Swapping residues in a minibinder against a bacterial glutaredoxin

A loop methionine, with its flexible, greasy side chain, is the landmark of this site on a glutaredoxin family protein from Gammaproteobacteria. All structures and binding effects below were computed, and none was measured.

Target sequence: MLPESHDRSRICVYTRPGCHLCELLIDELLPLIRGRLDLEVLNIDTRPDWTEKYGMRIPVVEYAGQTLCQYHLDAAAIRSVLRNLPGSQARRNVYTSPRL

Starting binder, 83 residues: PSAAERRREGIEIMQRVRQLFNSIIREAKREGMSRREFEDRLSQVFLRHLARHPLSDEALEPFDELMKAYLRQYDRWLRRRRQ

This is the structural model for those sequences.
């Protein structure tokens, strides 16, 4: 399953099993994107071309075919992506809890 | 060796470096290493395992970035301990 560079609803993180920095980055990333973007965690060991491209760089965060950050999270880059999402504000405002 | 073989070797070396860095940061937290001693221990990984390796030039930027990431993590841990 290949991530598509045109998919603007999804953010991808290239990782490897046992990657400590990858685990830390994902823990920081999830609260920033919750309800706004779907997270896709990709194991670079499943494809030789990913191993070659990302193997010295993991974790690598990509959105719409562009690298946002690597090695550690750049929260400003993530927030910039979130501000530019089409329709994300409207979707968030529609869903409200029926209980107060 | 081919360019592809050199890149594969570089990836394997960096996996080993990551394992060493994980071991060093765990020891540093257990023993209460100073920031300076922790940085020196990470730098020794380069000298002992990478400096003379045929792919050391290709690994220089990834090593530096990895080292910065681990130093950042240790700085955060040290700040939390002072509270």
């Amino acid at each position: 399953m290949l991530p598509e560079s045109h998919d603007r609803s999804r953010i991808c993180v290239y990782t490897r099993p046992g990657c400590h920095l990858c685990e830390l980055l994902i823990d920081e990333l999830l609260p920033l994107i919750r309800g706004r973007l779907d997270l896709e965690v990709l194991n670079i060991d499943t494809r030789p071309d990913w191993t070659e491209k990302y193997g010295m760089r993991i974790p690598v965060v990509e959105y719409a075919g562009q690298t946002l950050c690597q090695y550690h999270l750049d929260a400003a880059a993530i927030r910039s992506v979130l501000r530019n999402l089409p329709g994300s504000q409207a979707r968030r405002n529609v869903y409200t809890s029926p209980r107060l | 060796p081919s360019a592809a073989e050199r890149r594969r070797e570089g990836i394997e070396i960096m996996q080993r470096v990551r394992q060493l860095f994980n071991s060093i940061i765990r020891e540093a937290k257990r023993e209460g290493m100073s920031r300076r001693e922790f940085e020196d221990r990470l730098s020794q990984v380069f000298l002992r395992h990478l400096a003379r390796h045929p792919l050391s030039d290709e690994a220089l930027e990834p090593f530096d970035e990895l080292m910065k990431a681990y130093l950042r993590q240790y700085d955060r841990w040290l700040r939390r301990r002072r509270q």

The binder faced the target with helices 1 and 3, which both touched that methionine, M56. Each mutant was made from the best design so far and compared with it. Swaps always refer to the binder, and target residues are identified as such.

1. M14I/L66F. M14 on helix 1 rested against target M56, while L66 on helix 3 grazed target L21 and Y71. Predicted binding went down sharply, and no reliable complex emerged. A branched isoleucine or a bulky ring may have fitted poorly, but either could have been responsible.

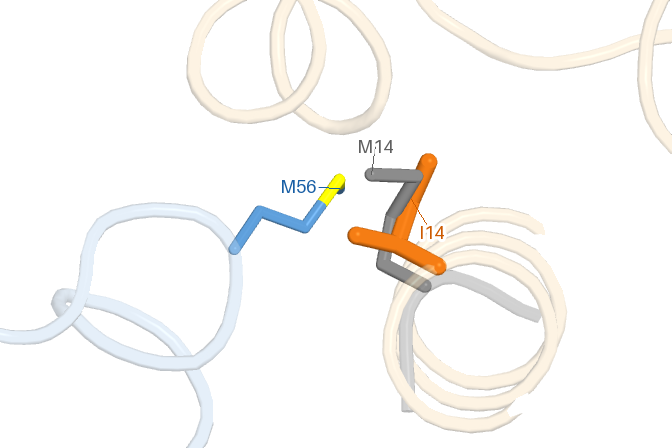
M14I near target M56, overlaid on the earlier pose, with the old side chain gray, the new one orange and target residues blue. Only one of the repeated predictions is pictured each time, with dashes for its possible hydrogen bonds; a bond that most other predictions lack is treated as absent in the text.

2. I11A. I11 on helix 1 nestled against target T51, E52, G55 and M56. The swap left the predicted hold much looser, with no trustworthy pose. Alanine's methyl group probably could not cover the patch that isoleucine had filled.

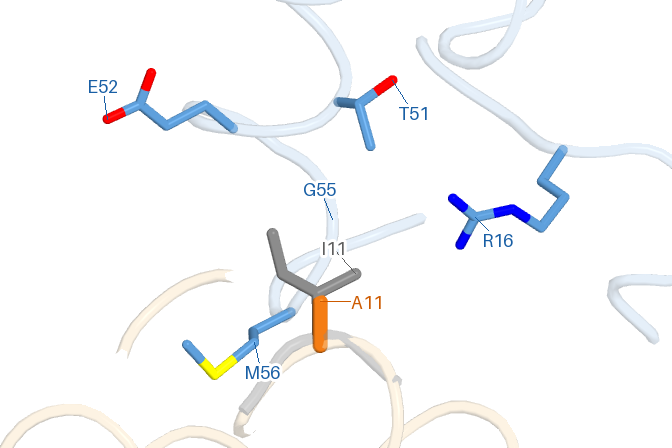
I11A overlaid on the earlier pose, with target R16, T51, E52, G55 and M56.

3. I11M/E58Q. I11 filled that same patch, and E58 on helix 3 brushed target M56. The modelled binder held far less firmly and could not be placed with confidence. Methionine is hydrophobic too, so isoleucine's shape may matter, although E58Q clouded the comparison.

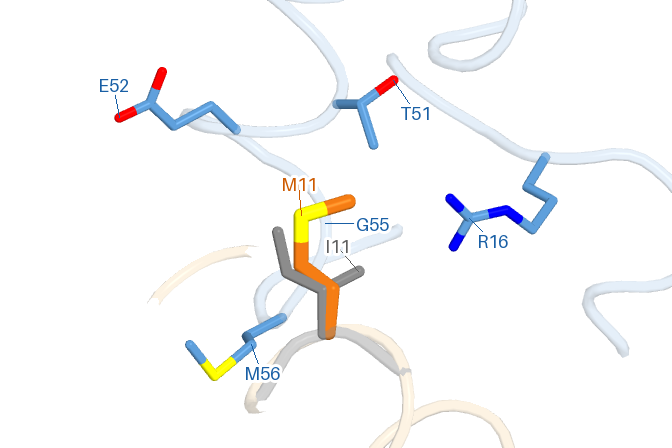
I11M overlaid on the earlier pose, with target R16, T51, E52, G55 and M56.

4. R18T/R72T. R18 on helix 1 lay against target I58 and hydrogen-bonded to its backbone, while R72 on helix 3 skimmed target H72 and L73. This looked like a much worse binder in the prediction, and its pose was uncertain. Threonine was probably too short to reach that backbone, though R72T may have contributed.

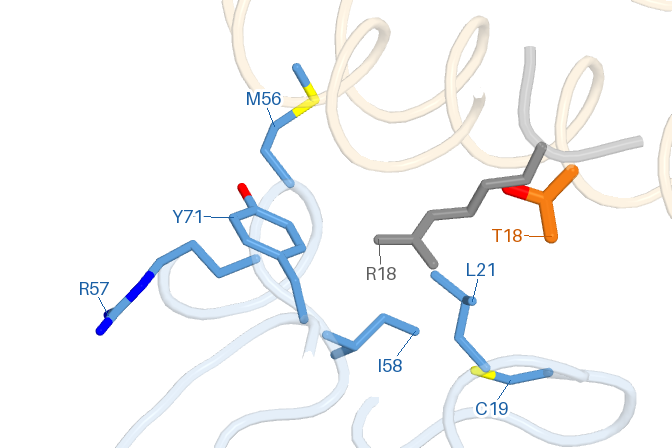
R18T with target C19, L21, M56, R57, I58 and Y71.

5. N22S/Q73M. N22 on helix 1 grazed target H20, and Q73 on helix 3 leaned on target L24. Predicted binding stayed about level, so the pair was not kept. S22 brushed target G18 and H20, and M73 spread across target H20, L21 and L24. Elsewhere, R7 gained a salt bridge to target E52, F63 met target M56, and R72 settled against target H72. The contacts do not explain why this brought no gain.

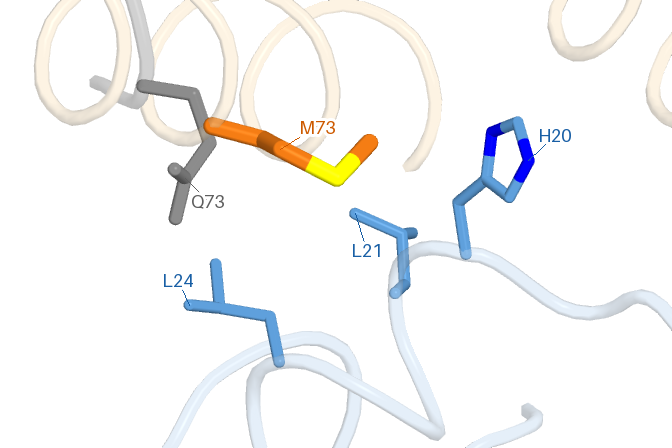
Q73M with target H20, L21 and L24.

6. E58R. E58 made only glancing contact with target M56. The swap left the computed hold far looser, without a dependable pose. So light a contact explains little, but added positive charge may have suited neither the arginine-rich binder nor a target loop containing R57.

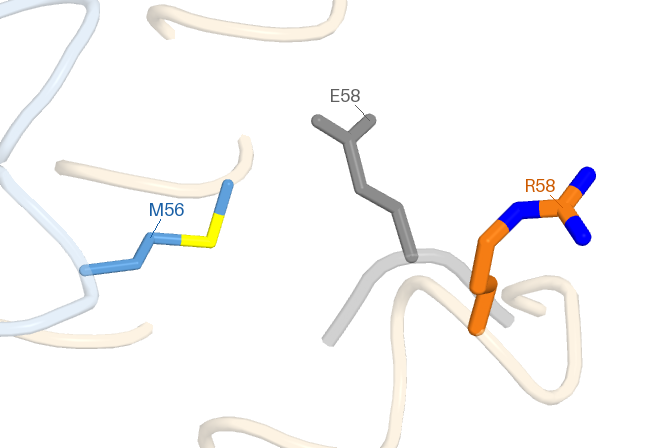
E58R overlaid on the earlier pose, with target M56.

7. E9A/P62F. E9 on helix 1 had no lasting target contact, and P62 on helix 3 sat against target M56. The binder was predicted to hold less firmly, and its placement was unsure. Phenylalanine may have crowded the methionine, although an effect of E9A could not be excluded.

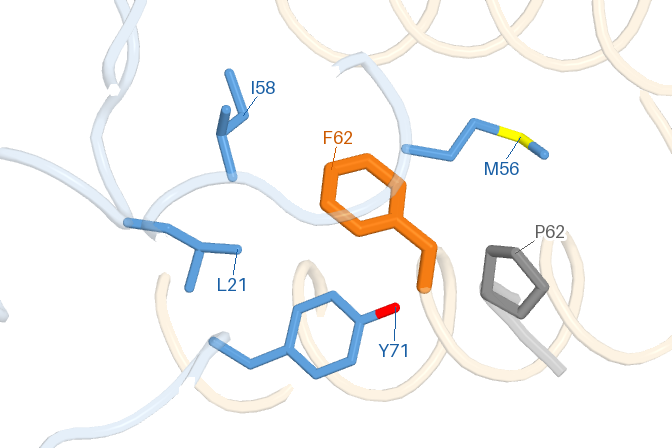
P62F with target L21, M56, I58 and Y71.

8. Y70H/R72W. On helix 3, Y70 covered target L21, and R72 lightly touched target H72 and L73. The mutant looked far worse by computation and yielded no convincing complex. The smaller, more polar histidine may have been a poor partner for leucine, or tryptophan may have been too bulky.

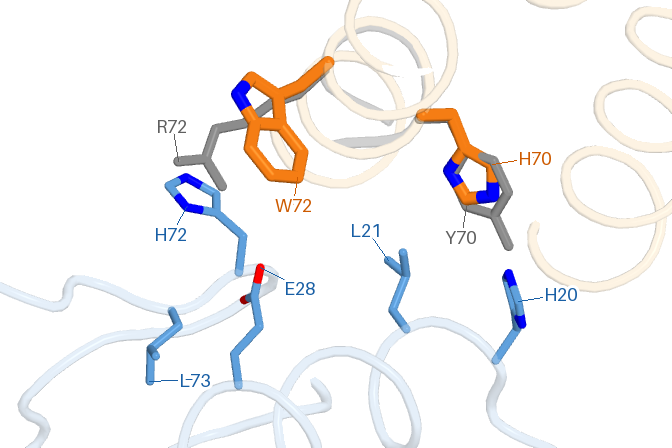
Y70H/R72W overlaid on the earlier pose, with target H20, L21, E28, H72 and L73.

9. A69V. A69 on helix 3 rested on target L21. Predicted binding went up sharply, making this the best design so far. V69 kept that contact and reached target Y71 and H72, so its extra methyl groups probably filled spare room. R18 gained a hydrogen bond to the backbone of target M56, while Q73 loosened from target L24 and R76 lost its salt bridge to target E28.

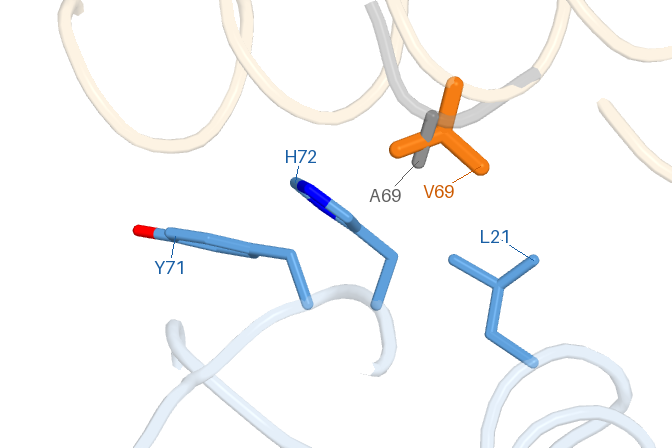
A69V with target L21, Y71 and H72.

10. R72Y. R72 now just brushed target H72. The swap left the predicted hold much looser, and no reliable pose was found. Losing such a marginal contact does not account for the drop.

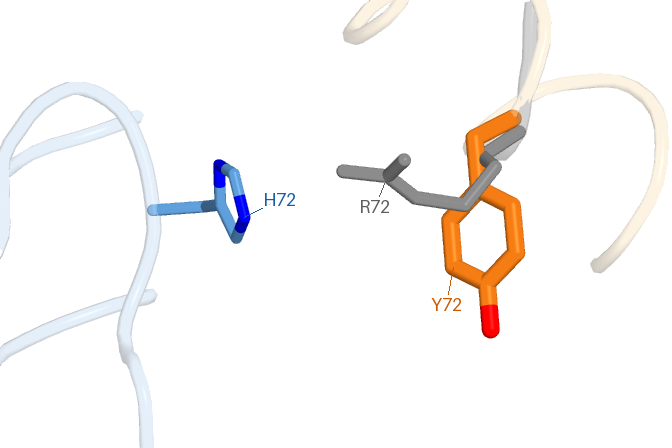
R72Y overlaid on the earlier pose, with target H72.

11. A4G/P62I. A4 on helix 1 grazed target E52, and P62 lay against target M56. The modelled binder held far less firmly, in no clear orientation. Isoleucine may have been too large here, echoing phenylalanine, but glycine could also have weakened helix 1.

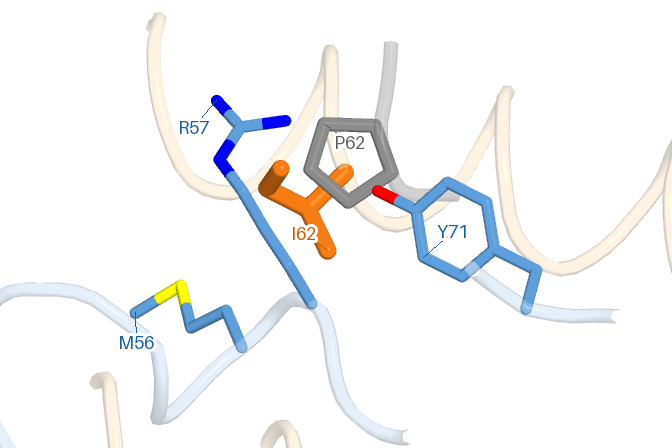
P62I with target M56, R57 and Y71.

12. Q15E/E65L. Q15 on helix 1 touched target R16, and E65 on helix 3 lay along target Y71. This looked like a much worse binder computationally, with no credible pose. Glutamate near arginine and leucine near tyrosine both sound reasonable, and the contacts did not reveal which swap hurt.

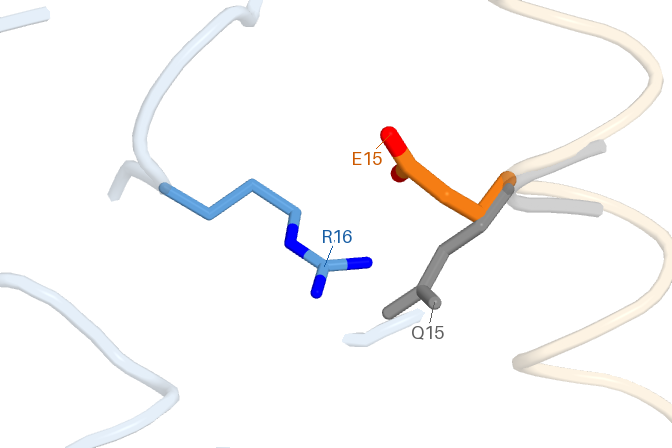
Q15E with target R16.

13. R72Y/Q73Y. R72 skimmed target H72, and Q73 only grazed target H20, L21 and L24. Predicted binding went up, and both swaps were carried forward. Y72 made no steady target contact, but Y73 lay across target L21 and L24 and hydrogen-bonded to target E28. L66 settled onto target Y71 and R76 regained its salt bridge, while R18 lost its bond to the target M56 backbone. Since R72Y alone had fared badly, Q73Y probably drove the gain, offering a ring to the leucines and a hydroxyl to the glutamate.

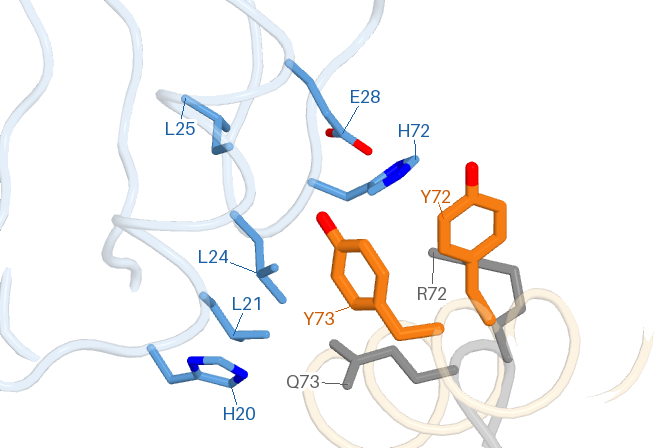
Q73Y/R72Y with target H20, L21, L24, L25, E28 and H72.

14. R18N. R18 still lay against target I58 and bonded to its backbone. The swap left the predicted hold far looser. N18 merely brushed target L21, and L66 came away from target Y71. Like threonine, asparagine can donate a hydrogen bond but probably lacked the reach.

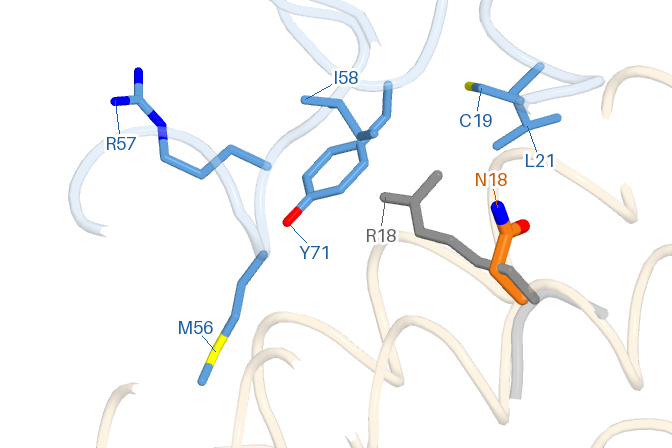
R18N with target C19, L21, M56, R57, I58 and Y71.

15. I11E/Y72S. I11 covered target T51, E52, G55 and M56, while Y72 had no persistent partner. The binder was predicted to hold much less firmly, and its pose was unresolved. A carboxylate beside target E52 would plausibly be repelled and pack poorly, although Y72S was not tested separately.

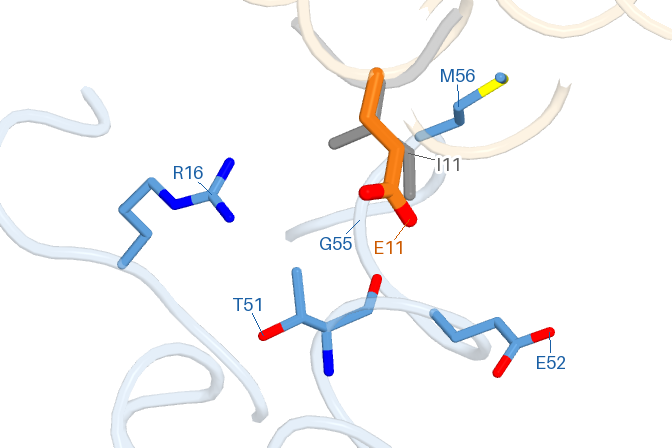
I11E overlaid on the earlier pose, with target R16, T51, E52, G55 and M56.

16. N22D/P62A. N22 lightly touched target G18 and H20, and P62 rested on target M56. The mutant looked like a better binder in the model, and both swaps were kept. D22 settled against target H20, and A62 retained the methionine contact. Aspartate may complement the histidine, and alanine is small and helix-friendly, but neither swap could claim sole credit.

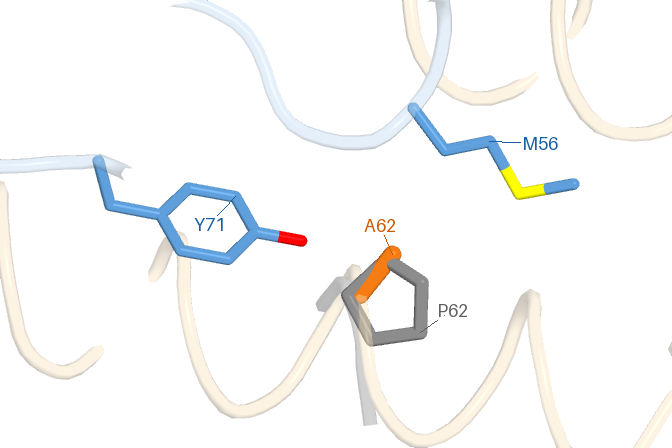
P62A with target M56 and Y71.

17. R26L/E65H. R26 on helix 1 had no stable target contact, and E65 lay against target Y71. Predicted binding stayed about the same, so neither swap was adopted. L26 also lacked a steady partner, while H65 kept the tyrosine contact, suggesting that a negative charge was not essential there.

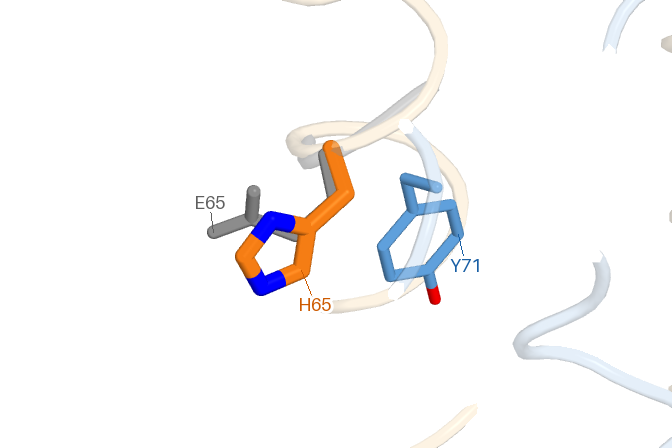
E65H with target Y71.

The best design overall was mutant 16, carrying N22D/P62A/A69V/R72Y/Q73Y. It was predicted to bind far better than the start, with a confidently modelled interface.

Final sequence: PSAAERRREGIEIMQRVRQLFDSIIREAKREGMSRREFEDRLSQVFLRHLARHPLSDEALEAFDELMKVYLYYYDRWLRRRRQ

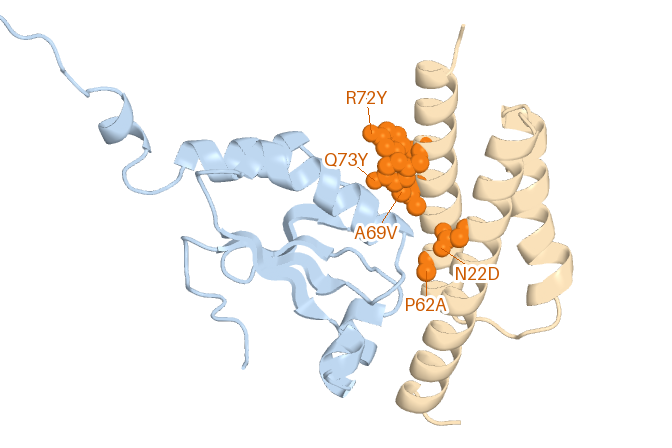
The final complex, with the target pale blue, the binder pale orange and side chains that differ from the start as orange spheres.

On helix 1, the predictions favor isoleucine at 11 against the target's T51/E52/G55/M56 patch, and arginine at 18, long enough to bond to the backbone of target M56 and I58. They also favor keeping M14 on target M56 and, more tentatively, aspartate at 22 beside target H20.

On helix 3, they favor a small residue at 62 against target M56 and valine at 69 against target L21 and H72. Tyrosines at 70 and 73 cover target L21, with Y73 also reaching target L24 and joining R76 in bonding to target E28. E65 and L66 meet target Y71, where histidine at 65 also seemed tolerable.

The predictions argue against shrinking I11, shortening R18, putting arginine at 58, or introducing R72Y without Q73Y. Methionine or glutamate at 11 and bulky residues at 62 also look risky, though those were only tried in pairs.